The chemical problem at this site on the glycine cleavage system H protein from Actinomycetota is that greasy and charged groups share one surface. The target presents the aromatic rings of Trp20 and Phe84 along with several carboxylates, and a binder has to cover the former without stripping water from the latter and offering nothing in return.

The binder has 63 residues and two helices. Each substitution is made on the working design, meaning the best one so far, and judged against it. All structures and binding outcomes here are computed predictions, with nothing measured at the bench.

Target sequence: MLGRGDPDRSVPATAPRSPWYVAADARRKHADSVDGRKTQVTEASLPEDLRYTREHEWVLKSGDSTVRIGITDYAQRQLNDVVFVQLPDVGKKVTAGEPFGEVESTKSVSDIFAPVNGTISALNEALSDSPELVNTDPYSGGWLVEIAVADAGSLDEALGGMLGAAEYREIIGDE

Starting binder: PPPREITAEMSIPFLYRKVEAVIRDLDNMRARGSKNYDAISKAEILLANRIAAYDEAVRRAAQ

Computed backbone of the complex, before any changes:
């Protein structure tokens, strides 16, 4: 598929759209049959042994110098049905507080922020075919990446600076 | 920051890249022979929404 013009990777304002219209026809046939319900208003259990960020991510220490990252049940409810998770390759360096990926839903998009400095060491490969795991199992099967941190002491310090479940509950209750 | 909707308010080059990304990802699902028809259907809805935003942005710029 030709997705870009010759002169540069800049996007043309008047690019041809014929291939796109084939995909749009498929949309009209399926729009009403895939309406997922986001209306379950339940007090979501927040795992007590996770750390949380103000960017609505949970962080699990998965090894002496590794963490596993996902988004919270609150965050997945705000996004609605997740369609794609855009993740960097294993080996990509990430910087705390900077976005490194995205979660795309039928409704909206949210950036994924690195909670620690480090290097992406694993991706949840199940999400390429089963992105709905982010919605149905956010704290387990819906995990996103693991990050390897260079120094175990600095990892413990960073985790200590994150929110516990009670503190995070206060943040989402204020919203 | 909170989740954001991708709308015609965004720049045309950005909207074009979002359409391309969804097409690529949907093509990859199909090439893998995915049988997750619900996920494919949601991706098709997303693609239509991205195209609609791009088309509207182009229409506004032509006025």
């Amino acid at each position: 598929m030709l997705g870009r013009g010759d002169p540069d990777r800049s996007v043309p304002a008047t690019a041809p759209r014929s291939p796109w219209y084939v995909a749009a026809d498929a949309r009209r046939k399926h729009a009403d049959s895939v309406d997922g319900r986001k209306t379950q208003v339940t007090e979501a259990s927040l795992p007590e042994d996770l750390r949380y960020t103000r960017e609505h991510e949970w962080v699990l220490k998965s090894g002496d110098s590794t963490v596993r990252i996902g988004i919270t049940d609150y965050a997945q409810r705000q996004l609605n049905d997740v369609v794609f998770v855009q993740l960097p390759d294993v080996g990509k360096k990430v910087t705390a507080g900077e976005p490194f990926g995205e979660v795309e839903s039928t409704k909206s998009v949210s950036d994924i922020f690195a909670p620690v400095n480090g290097t992406i060491s694993a991706l949840n490969e199940a999400l390429s075919d089963s992105p709905e795991l982010v919605n149905t199992d956010p704290y387990s099967g819906g995990w996103l990446v693991e990050i390897a941190v260079a120094d175990a002491g600095s990892l413990d310090e960073a985790l200590g600076g994150m929110l516990g479940a009670a503190e995070y509950r206060e943040i989402i209750g204020d919203e | 920051p909170p989740p954001r909707e991708i709308t015609a308010e965004m720049s045309i080059p950005f909207l074009y890249r979002k359409v391309e990304a969804v097409i690529r990802d949907l093509d990859n699902m199909r090439a893998r022979g995915s049988k997750n028809y619900d996920a494919i259907s949601k991706a098709e809805i997303l693609l239509a929404n991205r195209i609609a935003a791009y088309d509207e942005a182009v229409r506004r710029a032509a006025q």

## Design 1: p.Tyr16Leu

Tyr16, on the binder's first helix, rests against target Val11 and Trp20. Putting leucine there is predicted to be harmless but no improvement, so tyrosine stays. Leu16 finds no lasting partner, and binder Tyr54 and Asp55 lose their contacts with target Trp20 and Tyr21, respectively. This group of contacts seems to have some slack.

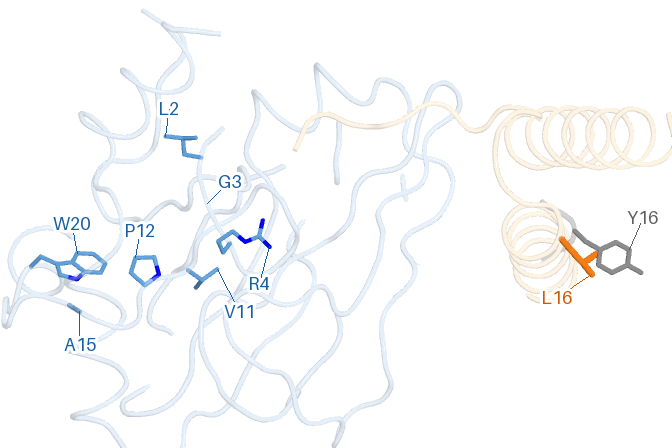
p.Tyr16Leu, with the old side chain in gray, the new one in orange and target residues, including Val11 and Trp20, in blue. Only one of the repeated predictions is pictured each time, with dashes for its possible hydrogen bonds; the text counts only contacts that most of the models share.

## Design 2: p.Glu44Gln

Binder Glu44, on the second helix, only grazes target Arg27 and His30. The neutral amide is predicted to diminish binding and is dropped. Gln44 holds no contact, and elsewhere the binder loses links to target Glu102, Ser128 and Tyr21. Possibly the carboxylate supplies a longer-range attraction to Arg27 that helps position the helix.

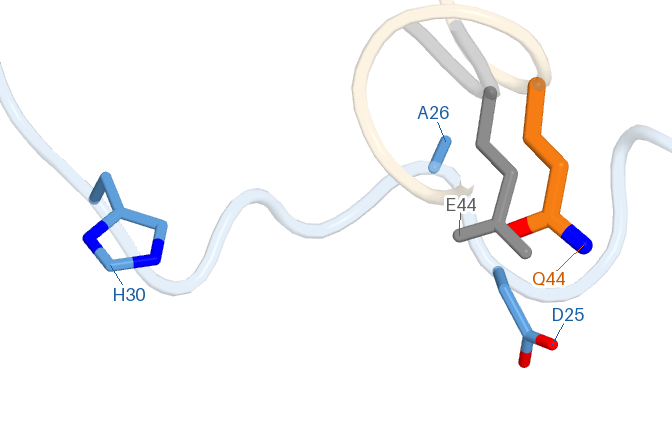
p.Glu44Gln beside target Asp25, Ala26 and His30.

## Design 3: p.Lys18Met

Lys18, on the binder's first helix, forms salt bridges with Glu102 and Glu104 on a target strand. With methionine, predicted binding is essentially unchanged, and lysine remains. Met18 has no persistent contact, and the binder shifts, bringing its Asp25 near target Glu104 and its Ile45 onto target His30. The salt bridges may earn little more than it costs to desolvate their charges.

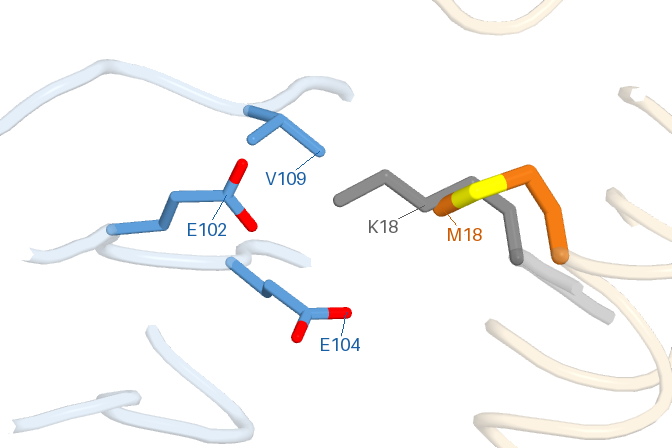
p.Lys18Met with target Glu102, Glu104 and Val109.

## Design 4: p.Ile12Leu

Ile12, in the binder's first helix, lies against target Ala13. Swapping it for its isomer leaves the modelled interaction about where it was, so the working design stands. Leu12 no longer reliably touches the target, which suggests that this small hydrophobic contact contributes little.

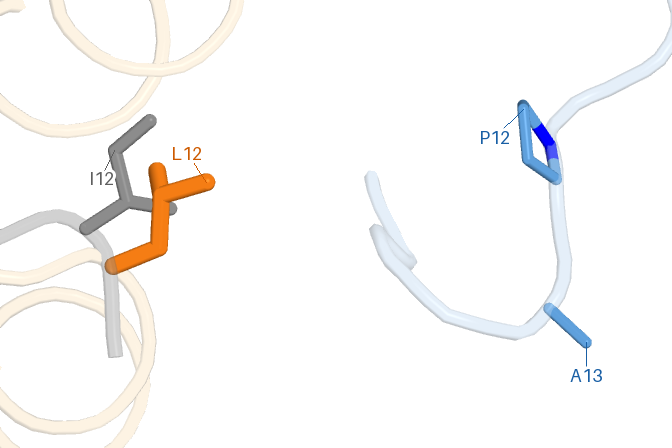
p.Ile12Leu near target Pro12 and Ala13.

## Design 5: p.Lys18Glu

This substitution reverses the charge of the binder lysine that pairs with target Glu102 and Glu104. The predicted effect is strongly negative, and lysine is retained. The variant cannot be placed on the target with confidence. Repulsion among carboxylates is the likely cause: since methionine is tolerated, adding negative charge here appears to matter much more than removing positive charge.

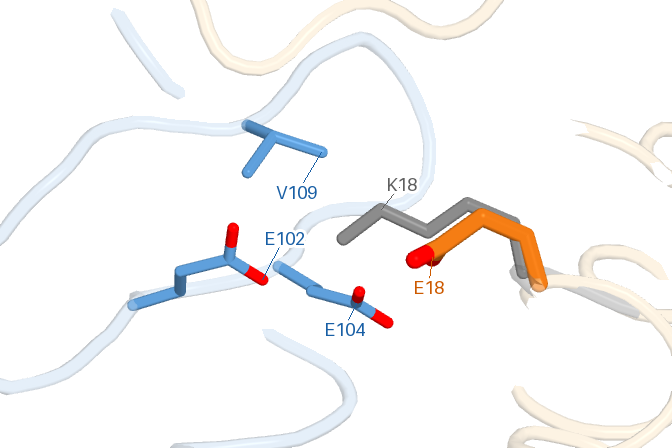
p.Lys18Glu laid onto the earlier design's pose, with target Glu102, Glu104 and Val109.

## Design 6: p.Asp25Gln

Binder Asp25, on the first helix, sits against target Phe84 and hydrogen-bonds to target Gln86. Glutamine is predicted to boost binding and enters the working design. Gln25 keeps the Phe84 contact and now hydrogen-bonds to the backbone of target Ser128, while binder Ala43 comes off Phe84. A neutral amide is probably cheaper than a carboxylate to bury beside an aromatic ring, and the extra methylene adds reach.

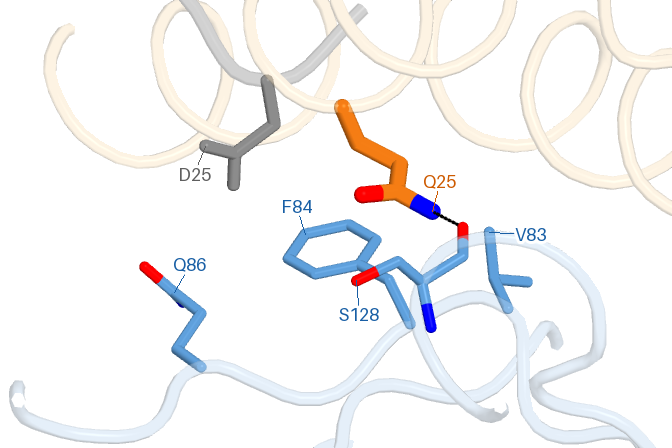
p.Asp25Gln among target Val83, Phe84, Gln86 and Ser128.

## Design 7: p.Glu9Gln

Glu9 lies in the binder's N-terminal loop and has no regular partner on the target. Removing its charge makes no appreciable difference to predicted binding, and the substitution is not kept. Gln9 is equally unengaged, as one would expect of a position facing solvent.

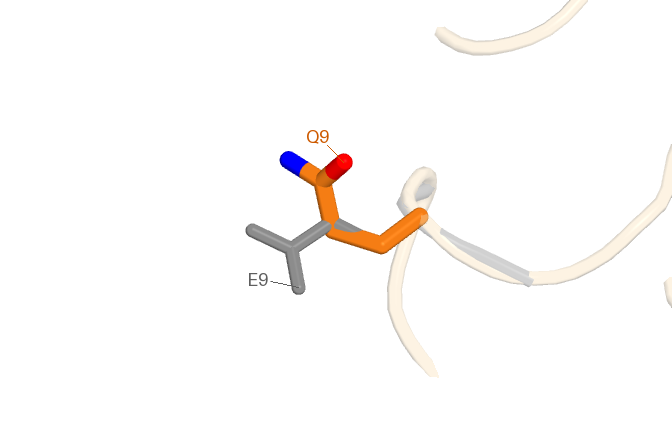
p.Glu9Gln, with the old binder laid onto the new pose and no target residue close enough to draw.

## Design 8: p.Asn36Gln

Asn36, in the loop between the binder's helices, hydrogen-bonds to the backbone of target Asp129 and to target Glu132. Lengthening it by a methylene is expected to hurt badly, so asparagine stays. No reliable binding pose emerges. Because the amide itself is preserved, the likely issue is geometry: hydrogen bonds are sensitive to distance and angle, and glutamine may overshoot.

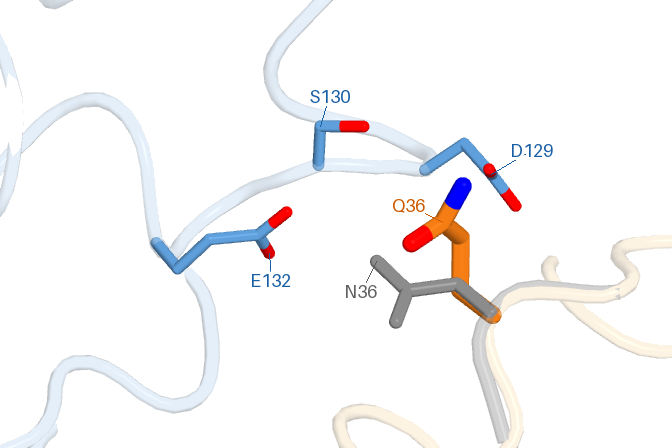
p.Asn36Gln superimposed on the earlier design's pose, with target Asp129, Ser130 and Glu132.

## Design 9: p.Arg24Glu

Binder Arg24 is on the first helix and makes no sustained contact with the target. With the charge reversed, the modelled interaction gets stronger, and Glu24 joins Gln25 in the working design. Glutamate has no steady partner either, so contacts do not explain the gain. Longer-range electrostatics or an effect within the binder is possible.

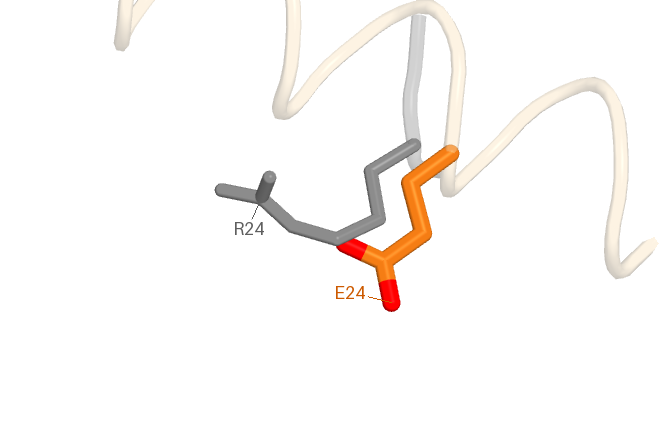
p.Arg24Glu, with no target residue near enough to be shown.

## Design 10: p.Arg50Lys

From the binder's second helix, Arg50 forms a salt bridge with target Glu104. Lysine is predicted to be very harmful and is discarded. The variant has no trustworthy pose to inspect. Positive charge alone is apparently insufficient, and the position may depend on the reach or flat shape of the group that donates the hydrogen bond.

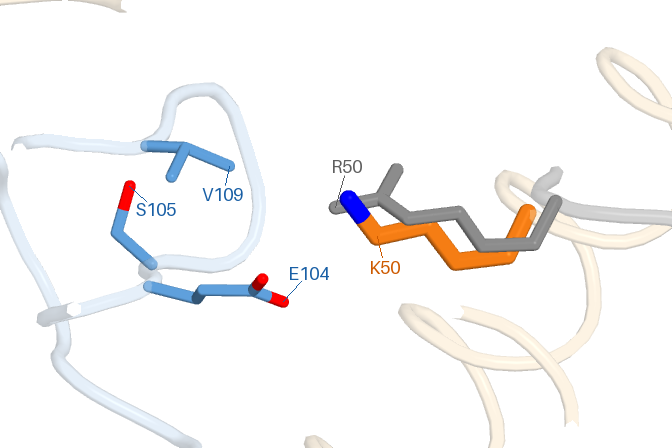
p.Arg50Lys with target Glu104, Ser105 and Val109.

## Design 11: p.Glu5Gln

Glu5, in the binder's N-terminal loop, brushes target Lys107 and Ser108. The predicted effect of glutamine is negative, so glutamate stays. Gln5 keeps only a glancing contact with Lys107. The acid may be attracted to that lysine even without a stable salt bridge.

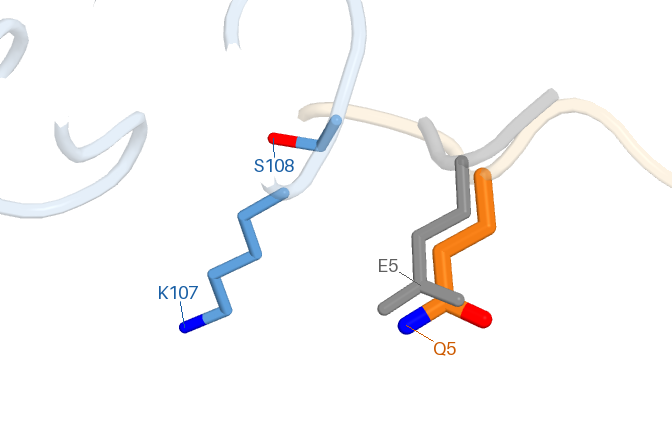
p.Glu5Gln next to target Lys107 and Ser108.

## Design 12: p.Met29Thr

In the working design, Met29 lies late in the first helix, against target Asp129. Threonine is expected to hurt and is not adopted. Thr29 falls out of contact, binder Ala21 leaves target Phe84, and binder Gln25 loses its bond to the backbone of target Ser128. Threonine is probably too short to fill the space, and its branched β-carbon suits a helix less well.

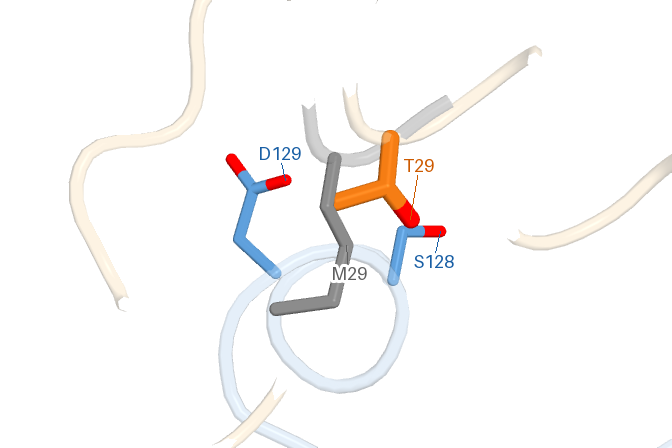
p.Met29Thr alongside target Ser128 and Asp129.

## Design 13: p.Asn49Met

Binder Asn49, on the second helix, has no consistent target contact at this stage. Methionine is predicted to be roughly neutral, leaving the working design as it is. Met49 skims target Thr106, while binder Arg32 parts from target Ser128 and binder Ile51 from target Ala24. The added hydrophobic surface seems to find little to cover.

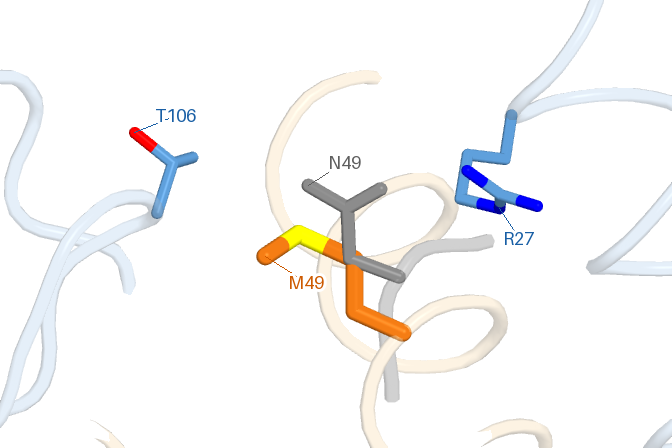
p.Asn49Met with target Arg27 and Thr106.

## Design 14: p.Ala43Leu

Ala43, on the binder's second helix, lightly touches target Val83. With leucine the modelled interaction gets weaker, so alanine is kept. Leu43 does settle against target Val83 and Phe84, and binder Pro3 gains target Gln78, but binder Leu46 loses Val83. The larger side chain may simply crowd out a neighbor that covers this patch better.

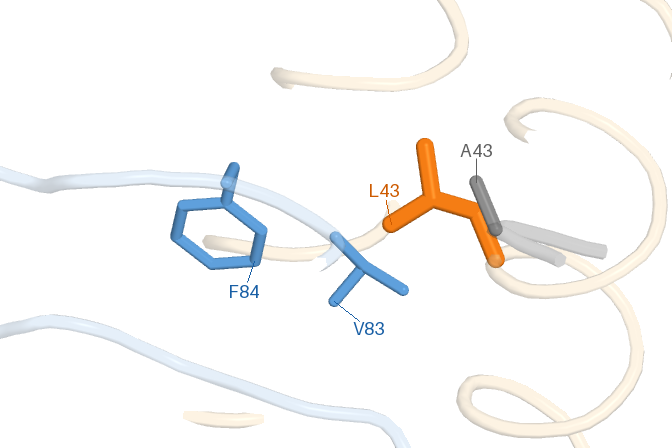
p.Ala43Leu facing target Val83 and Phe84.

## Design 15: p.Lys42Tyr

Binder Lys42, on the second helix, lies along target Asp81 and Thr106 and makes a salt bridge with Asp81. Tyrosine is predicted to diminish binding sharply and is rejected. The variant has no dependable placement on the target. Lost charge pairing and the bulk of a rigid ring could each be responsible, and this substitution cannot separate them.

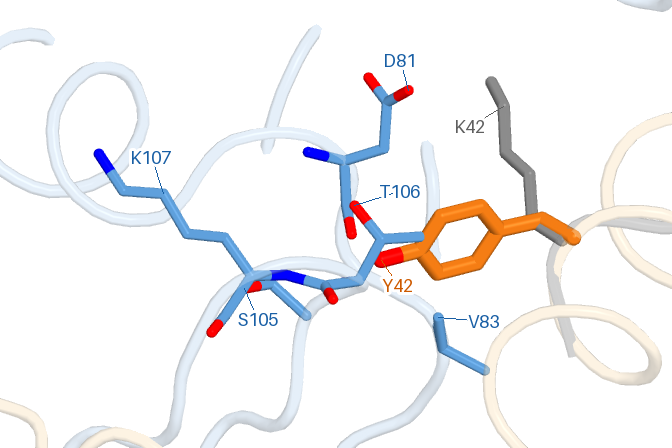
p.Lys42Tyr overlaid on the earlier design's pose, with target residues including Asp81, Val83 and Thr106.

## Design 16: p.Ile45Met

Ile45, on the binder's second helix, contacts target Ala31. Predicted binding holds level with methionine, so isoleucine remains. Met45 leans on target His30 instead, and binder Tyr16 picks up target Pro16. This looks like an even trade between modest contacts.

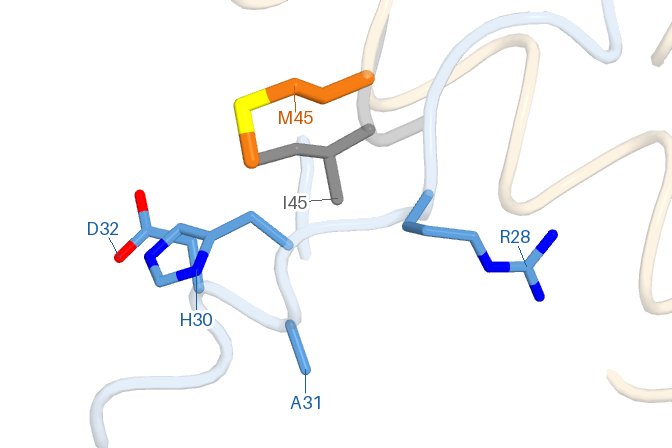
p.Ile45Met near target Arg28, His30, Ala31 and Asp32.

## Design 17: p.Arg50Tyr

Here a phenol replaces the binder's second-helix guanidinium that pairs with target Glu104. The substitution is predicted to be helpful, and Tyr50 is carried forward with Glu24 and Gln25. Tyrosine hydrogen-bonds to Glu104, and the binder repositions. Its Ile6 moves from target Val109 to Lys107, where it adds a backbone-to-backbone hydrogen bond, and its Pro3 meets target Gln78. Binder Ala21 and Gln25 give up their respective links to target Phe84 and Ser128.

Arginine and tyrosine both offer a long side chain with a flat group and a hydrogen-bond donor, which may be why they fare better than lysine. Some of the gain could also come from the rearranged loop contacts.

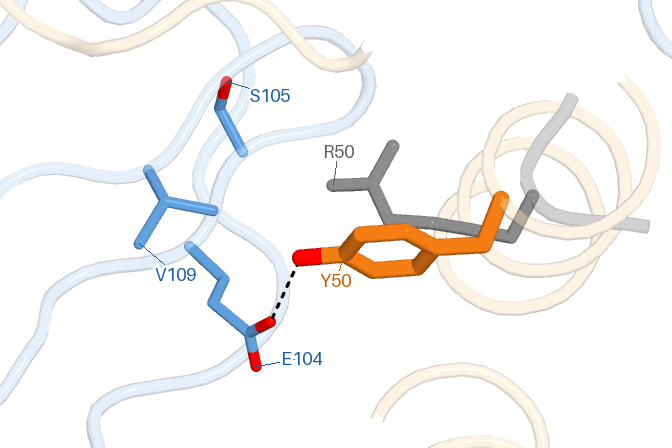
p.Arg50Tyr beside target Glu104, Ser105 and Val109.

## Design 18: p.Val19Ile

Val19, on the binder's first helix, sits against target Trp20. The extra carbon has little predicted effect, and valine stays. Ile19 still touches Trp20, but binder Tyr16 and Tyr54 come off that ring. Tyr54 bonds to the backbone of target Pro12, and binder Ile51 gains target Tyr21. The gains and losses appear to cancel.

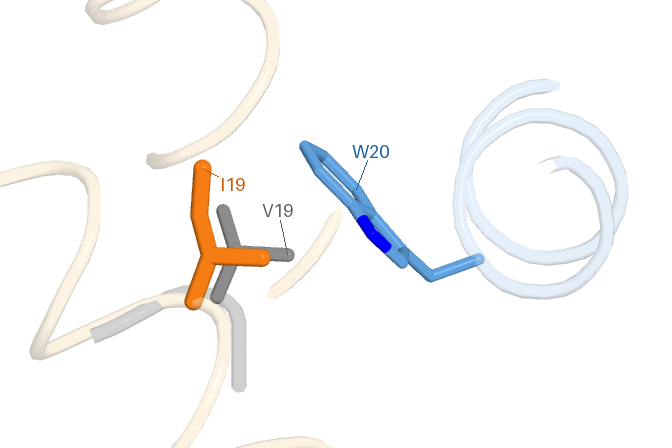
p.Val19Ile with target Trp20.

## Design 19: p.Asn36Leu

Leucine is close in size to binder Asn36, the loop residue that hydrogen-bonds to target Glu132 and the Asp129 backbone. The swap is predicted to be harmful and is left out. Leu36 rests on Asp129 without those bonds. Also lost are binder Arg32's bond to target Ser128, binder Ala39's contact with target Pro131 and binder Lys42's salt bridge to target Asp81. Target Arg27 gains a salt bridge with binder Asp27 but also comes near the like-charged binder Arg30. Together with the glutamine result, this suggests that both length and polarity matter here.

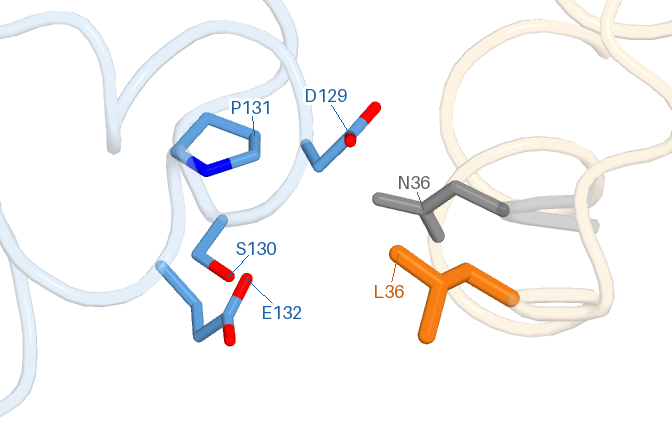
p.Asn36Leu among target Asp129, Ser130, Pro131 and Glu132.

## What the predictions favor

The best design overall is design 17, which combines p.Arg24Glu, p.Asp25Gln and p.Arg50Tyr. Its predicted binding is far better than the starting binder's, and its interface is modelled with confidence.

Final binder: PPPREITAEMSIPFLYRKVEAVIEQLDNMRARGSKNYDAISKAEILLANYIAAYDEAVRRAAQ

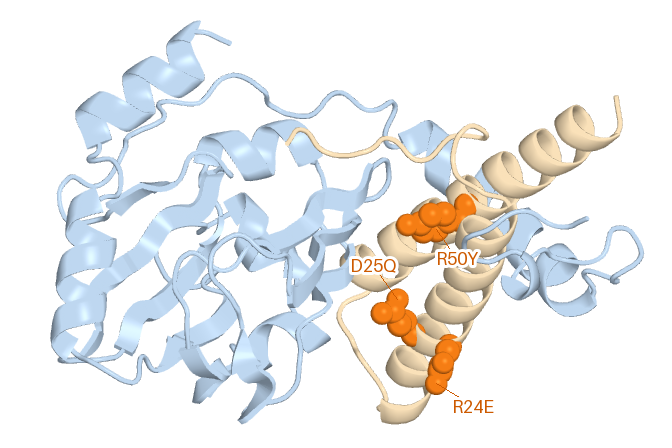
The whole final complex, with the target in pale blue, the binder in pale orange and the side chains that differ from the start as orange spheres.

The predictions favor closely fitted polar side chains opposite the target's acids. Binder position 36 prefers asparagine for Glu132 and the Asp129 backbone, and position 42 prefers lysine to tyrosine for Asp81. Position 50 does best with tyrosine for Glu104, followed by arginine, with lysine far behind. Position 18, facing Glu102 and Glu104, accepts lysine or methionine.

Around target Phe84, the favored binder has a neutral amide at 25, a long flexible side chain at 29 and a small one at 43, apparently leaving room for its Leu46. Target Trp20 is covered by binder Tyr16, Val19, Ile23, Ile51 and Tyr54, and the hydrophobic swaps tried at 16 and 19 are tolerated, as are those at 12 and 45. Glutamate is preferred at binder positions 5, 24 and 44, even though it has little or no direct contact in those comparisons.

The changes to avoid, on these predictions, are an acid at binder position 18, extra bulk at 43, a short branched residue at 29, and seemingly conservative swaps at 36 or 50 that preserve the amide or the charge while altering its reach or shape.